# Edits to a minibinder against a Knr4/Smi1-like protein

The target is a Knr4/Smi1-like domain-containing protein from Paenibacillus sp. DMB5.

Target sequence: MLTDSIISNVLKNISEKTSTDQQISKYLSTKSYRQEKIAFNDPLEITDLEKFFRFFSKESKLVLPQDYLDFLLIHNGGILYSHPEYGGGLELLSLQRIEELYAIYKEFLPVGWYPIAVEEGTEFLFIDSNLCNSASRASNYLFWASIEDINDAPTNLNSNFELWLDRYFASQGNRFWEWMKYPVEYYYR

Starting binder sequence: MSDEYLERVLEIFKEIIELRKKINKIYESGSDDDEEEIQRLQEEVDELYDEAMEIYDEEYEEEEEAA

Backbone model:
Amino acid sequence: MLTDSIISNVLKNISEKTSTDQQISKYLSTKSYRQEKIAFNDPLEITDLEKFFRFFSKESKLVLPQDYLDFLLIHNGGILYSHPEYGGGLELLSLQRIEELYAIYKEFLPVGWYPIAVEEGTEFLFIDSNLCNSASRASNYLFWASIEDINDAPTNLNSNFELWLDRYFASQGNRFWEWMKYPVEYYYR
Amino acid sequence: MSDEYLERVLEIFKEIIELRKKINKIYESGSDDDEEEIQRLQEEVDELYDEAMEIYDEEYEEEEEAA
């Protein structure tokens, strides 16, 4: 039996928790919380897609996975869990922002990689186009890395975009993928 | 890069977008009776997606040979 799509359910759930002022309560304990900003952009327009493909047609074969495109058709980027005083949070890149950041960093990127989110200007969520499977939404194409680490020790998230986004909201904007980054032996070496 | 290959890919993605809208509309209706239609539409999306990637690969290979 089919219900709502994963991305639709993820966005519905977060919308129910987000105020009309684009604020969400991030719980620090059972008795304390902080308001943080979640603001989504307008849907992708076909002209945005045309510009993206024209730019990247001269660079590398880049793939827009189907679940990520589903998200873009609702929101062409946004900002998640931005601190009310200090800003920050995670920027989900619009296609225009992807082009901008790709142009800056392209000589350092593995072939077929492009950023789709950035945190603190230094840590990126990447799609690896080589792992995108057009016949399956179950492709695990996401990586997390800084530019300095991308060719040495990128973190494989073992996830596609819609499942990553669901987990990111479940963790209240924490880097849940870092919770098991190193084996115990590393910390006692 | 050839504008012909780019235009072919863009037309395919425009069609994919329209099919995704149909699928989303079916999900919003909540009808269980439309499961077979969703699967049919998704198969069509998958075929179009494969076609787009194949066109993109053809263009990439031609550029390598010309260089």
């Amino acid at each position: 039996m089919l219900t709502d799509s994963i991305i639709s359910n993820v966005l519905k759930n977060i919308s129910e928790k987000t105020s009309t002022d684009q604020q969400i309560s991030k719980y620090l304990s059972t008795k304390s919380y902080r308001q943080e900003k979640i603001a989504f952009n307008d849907p992708l327009e076909i002209t945005d897609l045309e510009k993206f493909f024209r730019f990247f047609s001269k660079e590398s074969k880049l793939v827009l996975p189907q679940d990520y495109l589903d998200f873009l058709l609702i929101h062409n980027g946004g900002i998640l869990y931005s601190h009310p005083e200090y800003g920050g949070g995670l920027e989900l890149l619009s296609l225009q922002r992807i082009e901008e950041l790709y142009a800056i960093y392209k000589e350092f990127l593995p072939v077929g990689w492009y950023p789709i989110a950035v945190e603190e200007g230094t840590e990126f969520l990447f799609i690896d186009s080589n792992l995108c499977n057009s016949a399956s939404r179950a492709s695990n194409y996401l990586f997390w890395a800084s530019i300095e680490d991308i060719n040495d020790a990128p973190t494989n998230l073992n996830s596609n975009f819609e499942l990553w986004l669901d987990r990111y909201f479940a963790s209240q904007g924490n880097r849940f993928w870092e919770w098991m980054k190193y084996p115990v032996e590393y910390y006692y070496r | 890069m050839s504008d012909e290959y780019l235009e072919r890919v863009l037309e395919i993605f425009k069609e994919i977008i329209e099919l995704r809208k149909k699928i989303n509309k079916i999900y919003e209706s909540g009808s269980d009776d439309d499961e077979e239609e969703i699967q049919r539409l998704q198969e069509e999306v998958d075929e179009l997606y494969d076609e787009a990637m194949e066109i993109y690969d053809e263009e990439y290979e031609e550029e390598e040979e010309a260089a």

All structures and effects on binding are a model's predictions, plausible but unmeasured.

Trial 1. In the Tyr27→Arg variant, the binder's predicted hold on the target is stronger. Tyr27, in the binder's first helix, lies against target loop residues Thr3 and Asp4. Arginine keeps both and reaches Ser5, and its positive charge may suit the acidic Asp4. This variant becomes the parent sequence.

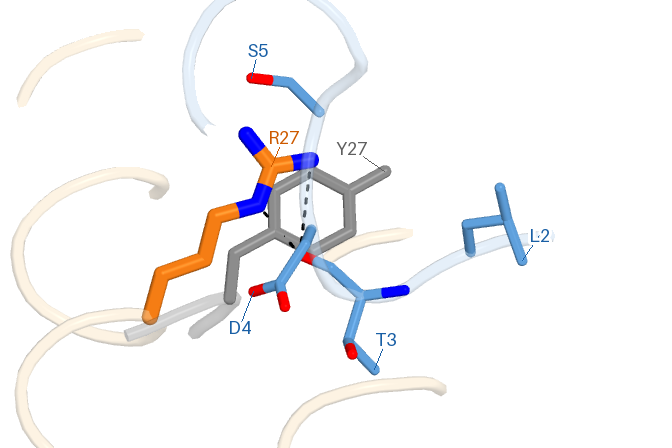
Tyr27→Arg beside target Thr3, Asp4 and Ser5, with the old side chain gray, the new one orange and target residues blue. In every panel, a dashed line is a polar contact in that particular model; some don't hold up in repeat predictions, and the text doesn't count them.

Trial 2. There is reason to expect that Asp46→His makes binding much weaker. Asp46, in the binder's second helix, hydrogen-bonds to target Gln66. With histidine, the model cannot place the binder reliably, so no new contacts explain the loss. The edit is dropped.

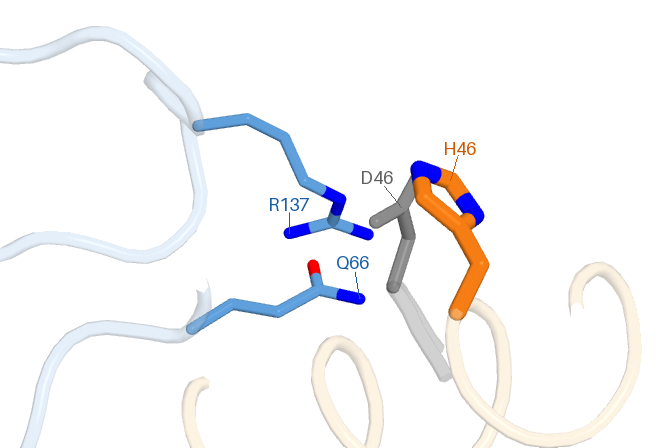
Asp46→His with target Gln66 and Arg137.

Trial 3. Arg20→Leu renders the binder more potent at binding the target, by prediction. Arg20, in the first helix, forms a salt bridge with target Asp70 and touches Leu73, but sits near the like charge of target Arg137. Leucine rests against target Gln66, Leu69 and Leu73. Nonpolar contact and relief from repulsion apparently outweigh the lost salt bridge. The edit joins the parent sequence.

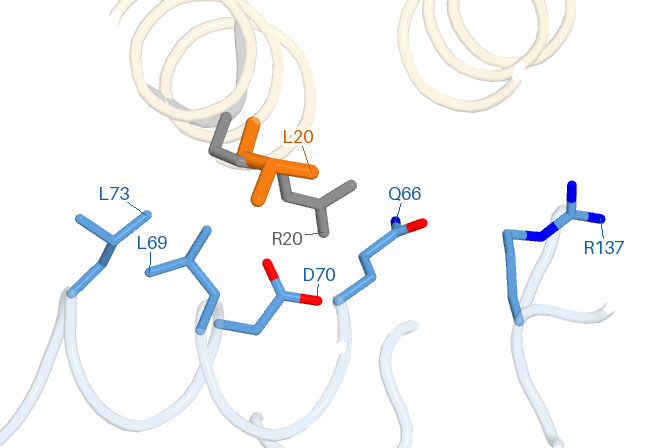
Arg20→Leu with target Gln66, Leu69, Asp70, Leu73 and Arg137.

Trial 4. In the Leu20→Phe variant, the modelled hold on the target is far weaker. The ring keeps target Leu73 and meets Ile74, but gives up Gln66 and Leu69. A rigid aromatic group probably fits this site poorly, although it is nonpolar. Leucine stays.

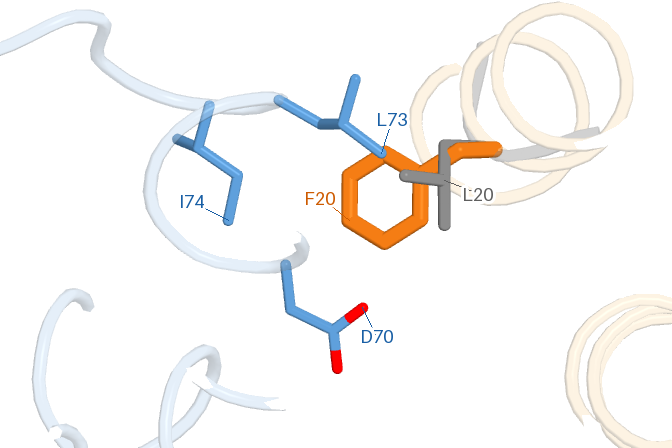
Leu20→Phe near target Asp70, Leu73 and Ile74, with the old binder overlaid on the new pose.

Trial 5. Together, Lys14→Gln and Asp50→His are expected to make binding much weaker. Lys14, in the first helix, pairs with target Glu50, whereas neutral glutamine only grazes target Ile46. Binder Asp50, in the second helix, hydrogen-bonds to target Ser134, whereas histidine merely brushes Ser134 and Ala135. Either lost polar interaction could be responsible, and neither edit is kept.

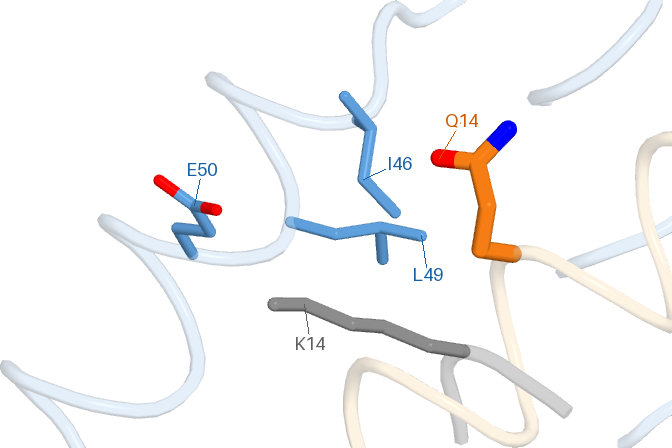
Lys14→Gln with target Ile46, Leu49 and Glu50.

Trial 6. Leu20→Tyr renders the binder far less potent in the model. Tyrosine hydrogen-bonds to target Gln66 and Arg137 and lies against Asp70 and Leu73, but, like phenylalanine, it loses Leu69. The new hydrogen bonds do not appear to compensate for an ill-fitting ring. Leucine is retained.

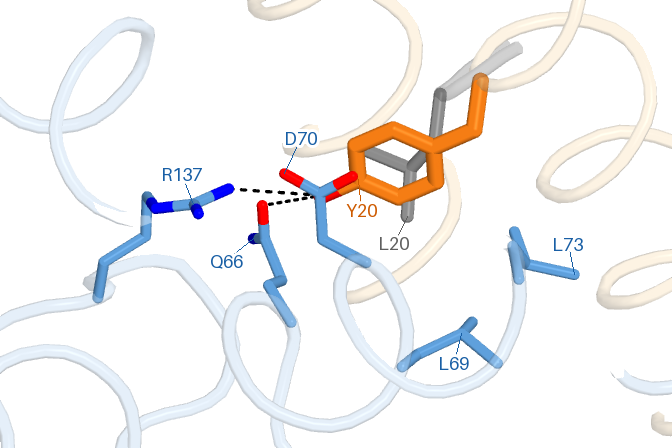
Leu20→Tyr with target Gln66, Leu69, Asp70, Leu73 and Arg137.

Trial 7. In the variant with Phe13→Tyr and Glu63→Arg, the computed hold on the target is stronger. Tyr13, in the first helix, keeps phenylalanine's contacts with target Phe53 and Leu64, adds Leu69, and hydrogen-bonds to the Leu64 backbone. Binder position 63, in the second helix, makes no lasting contact with either side chain. The tyrosine hydroxyl offers a plausible explanation, but the edits are not tested separately. Both enter the parent sequence.

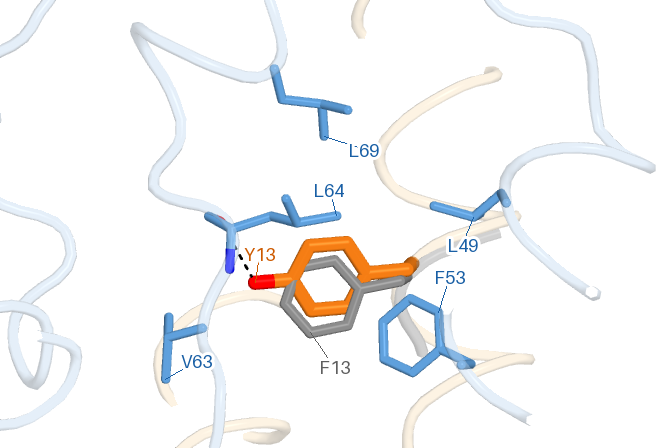
Phe13→Tyr with target Phe53, Leu64 and Leu69.

Trial 8. There is reason to expect that Tyr56→Asn makes binding neither stronger nor weaker. Tyr56, in the second helix, lies against target loop residues Lys61 and Val63 and hydrogen-bonds to the Leu62 backbone. Asparagine touches only Lys61, with a hydrogen bond involving the backbone. The ring seems dispensable, but without a gain the parent sequence stands.

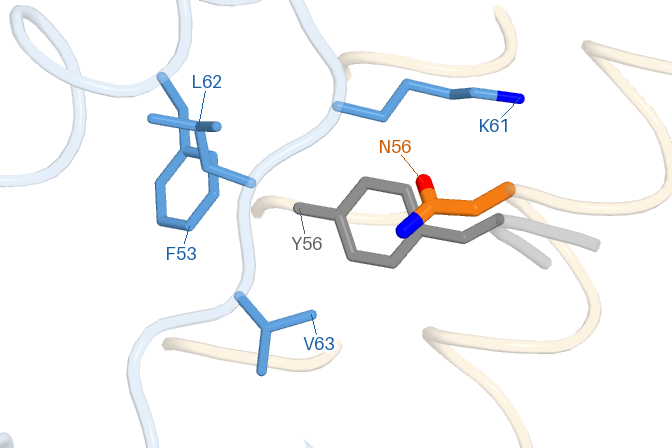
Tyr56→Asn with target Lys61, Leu62 and Val63.

Trial 9. Ile17→Val combined with Tyr56→Asn leaves the binder's predicted potency about the same. Ile17, in the first helix, sits among target Ile46, Leu49, Leu69 and Leu73. The shorter valine loses only Leu49, while Asn56 again touches target Lys61. Since the asparagine is neutral alone, the smaller residue at 17 appears tolerated too. Neither edit is adopted.

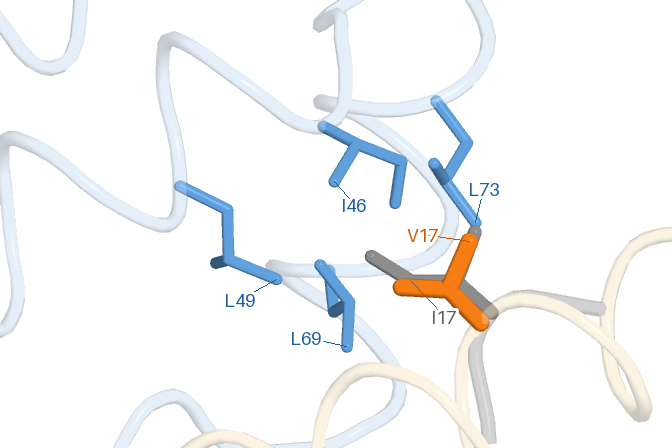
Ile17→Val with target Ile46, Leu49, Leu69 and Leu73.

Trial 10. In the variant with Tyr13→Val and Tyr49→Phe, the predicted hold is far weaker. In the parent sequence, Tyr49 of the second helix lies against target Pro65, Gln66, Ser134 and Ala135 and hydrogen-bonds to the Cys132 backbone. The edits remove its hydroxyl and the whole Tyr13 ring. The binder takes a different pose, with Val13 against target Trp179 and Phe49 against target Tyr188. The tyrosines may anchor the original pose, though their shares cannot be separated. Both edits are discarded.

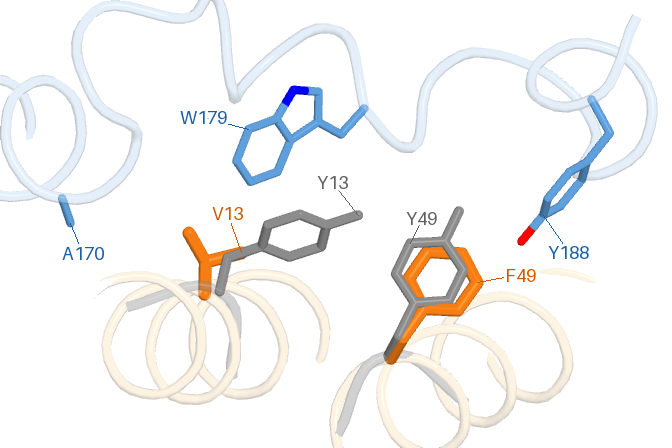
Tyr13→Val and Tyr49→Phe near target Trp179 and Tyr188, with the old binder overlaid on the new pose.

Trial 11. Glu7→Asp is expected to make no appreciable difference to binding. Either acid, near the start of the first helix, forms a salt bridge with target Arg54, suggesting that side-chain length matters little here. Glutamate remains.

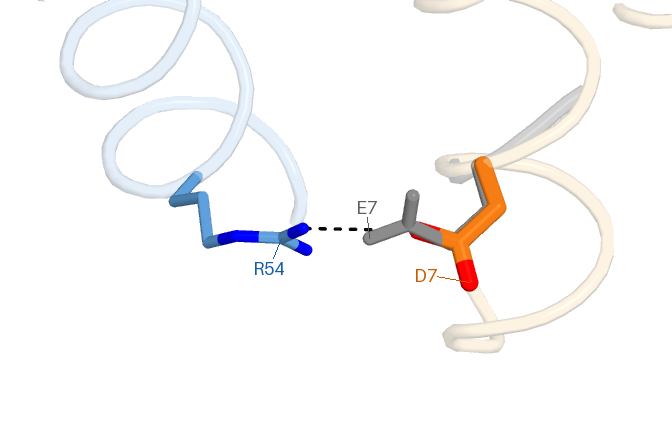
Glu7→Asp with target Arg54.

Trial 12. Tyr56→Asp renders the binder neither more nor less potent, according to the model. Aspartate keeps contact with target Lys61 but loses Val63 and the hydrogen bond to Leu62. A negative charge beside the lysine brings no evident benefit, and the position again looks permissive. The parent sequence keeps tyrosine.

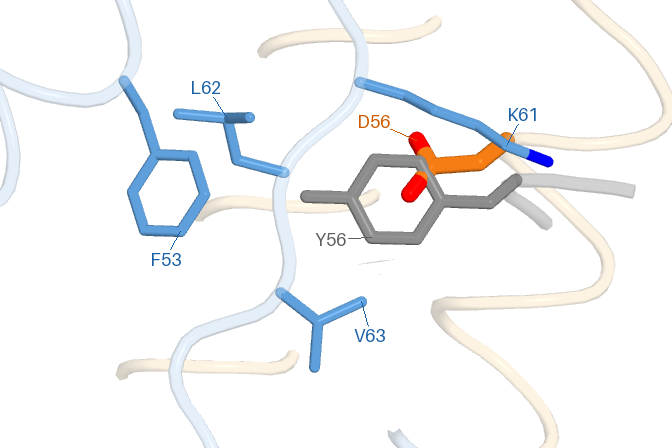
Tyr56→Asp with target Lys61, Leu62 and Val63.

Trial 13. In the Gln42→His variant, the modelled hold is essentially unchanged. Gln42, in the second helix, hydrogen-bonds to target Gln66. Histidine preserves that bond and also touches and hydrogen-bonds to target Arg137. Binder Asp46 meanwhile loses its bond to Gln66, which may offset the gain. The edit is not kept.

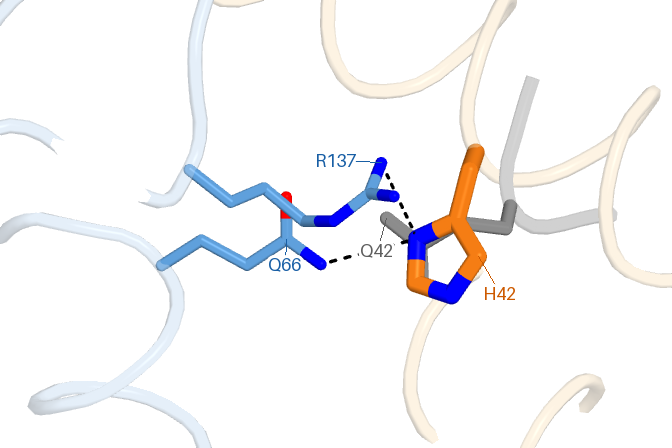
Gln42→His with target Gln66 and Arg137.

Trial 14. There is reason to expect that Tyr49→Arg makes binding weaker. Arginine touches target Pro65 and hydrogen-bonds to the Leu64 backbone, but loses tyrosine's contacts with Gln66, Cys132, Ser134 and Ala135. A flexible, charged chain seems less able than tyrosine to span these two stretches of the target. Tyrosine stays.

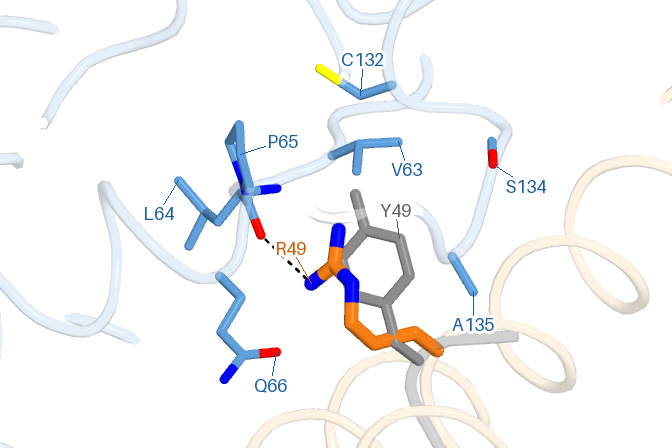
Tyr49→Arg with target Leu64, Pro65, Gln66, Cys132, Ser134 and Ala135.

Trial 15. Ile17→Thr leaves the binder about as potent as before, by prediction. Threonine retains target Leu69 and Leu73 but no longer reaches Ile46 or Leu49. Like isoleucine and valine, it branches at the beta carbon, and that shape may suffice despite its hydroxyl. Isoleucine is kept.

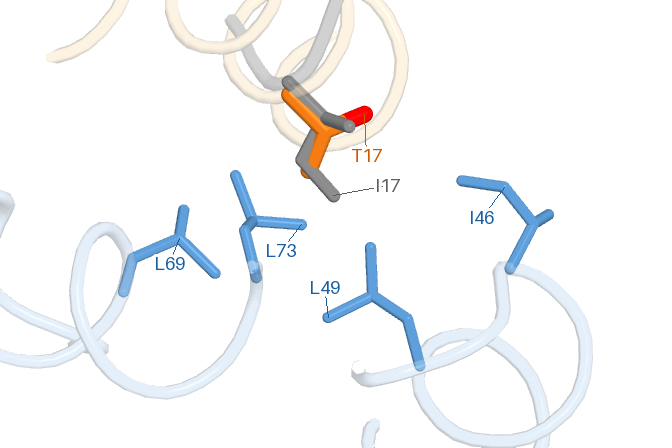
Ile17→Thr with target Ile46, Leu49, Leu69 and Leu73.

The best design overall comes from trial 7 and carries Phe13→Tyr, Arg20→Leu, Tyr27→Arg and Glu63→Arg. It is predicted to bind far better than the starting design, and its interface is modelled with confidence.

Final binder sequence: MSDEYLERVLEIYKEIIELLKKINKIRESGSDDDEEEIQRLQEEVDELYDEAMEIYDEEYEEREEAA

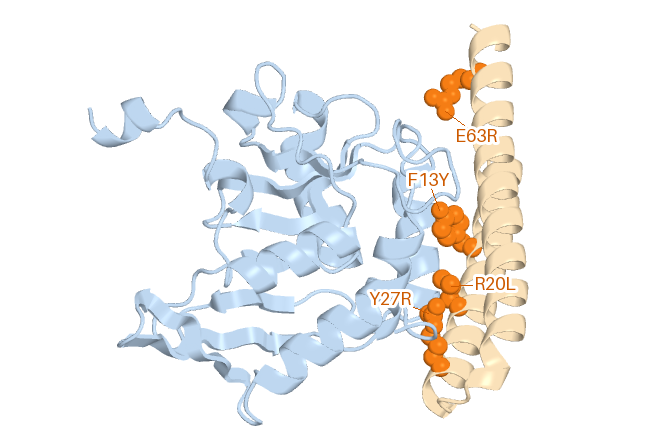
The final complex, with the target pale blue, the binder pale orange and side chains that differ from the start as orange spheres.

The predictions favor a first helix that covers the target's nonpolar patch of Leu49, Phe53, Leu69 and Leu73 with binder Leu6, Leu10, Tyr13, Ile17 and Leu20. Position 20 does best with leucine, worse with arginine and much worse with an aromatic ring. Position 17 accepts smaller branched residues. Tyrosine at 13, introduced alongside Arg63, adds a hydrogen bond to the target backbone. Around the patch, the favored design has an acid at 7 for target Arg54, lysine at 14 for target Glu50, and arginine at 27 beside target Asp4.

On the second helix, the predictions favor tyrosine over arginine at 49, between target Pro65 and Ser134, and aspartate over histidine at 46, beside target Gln66. Position 42 accepts glutamine or histidine, and position 56 tolerates small polar residues. They also argue against two paired changes, Lys14→Gln with Asp50→His and Tyr13→Val with Tyr49→Phe, without showing which member of each pair does the harm.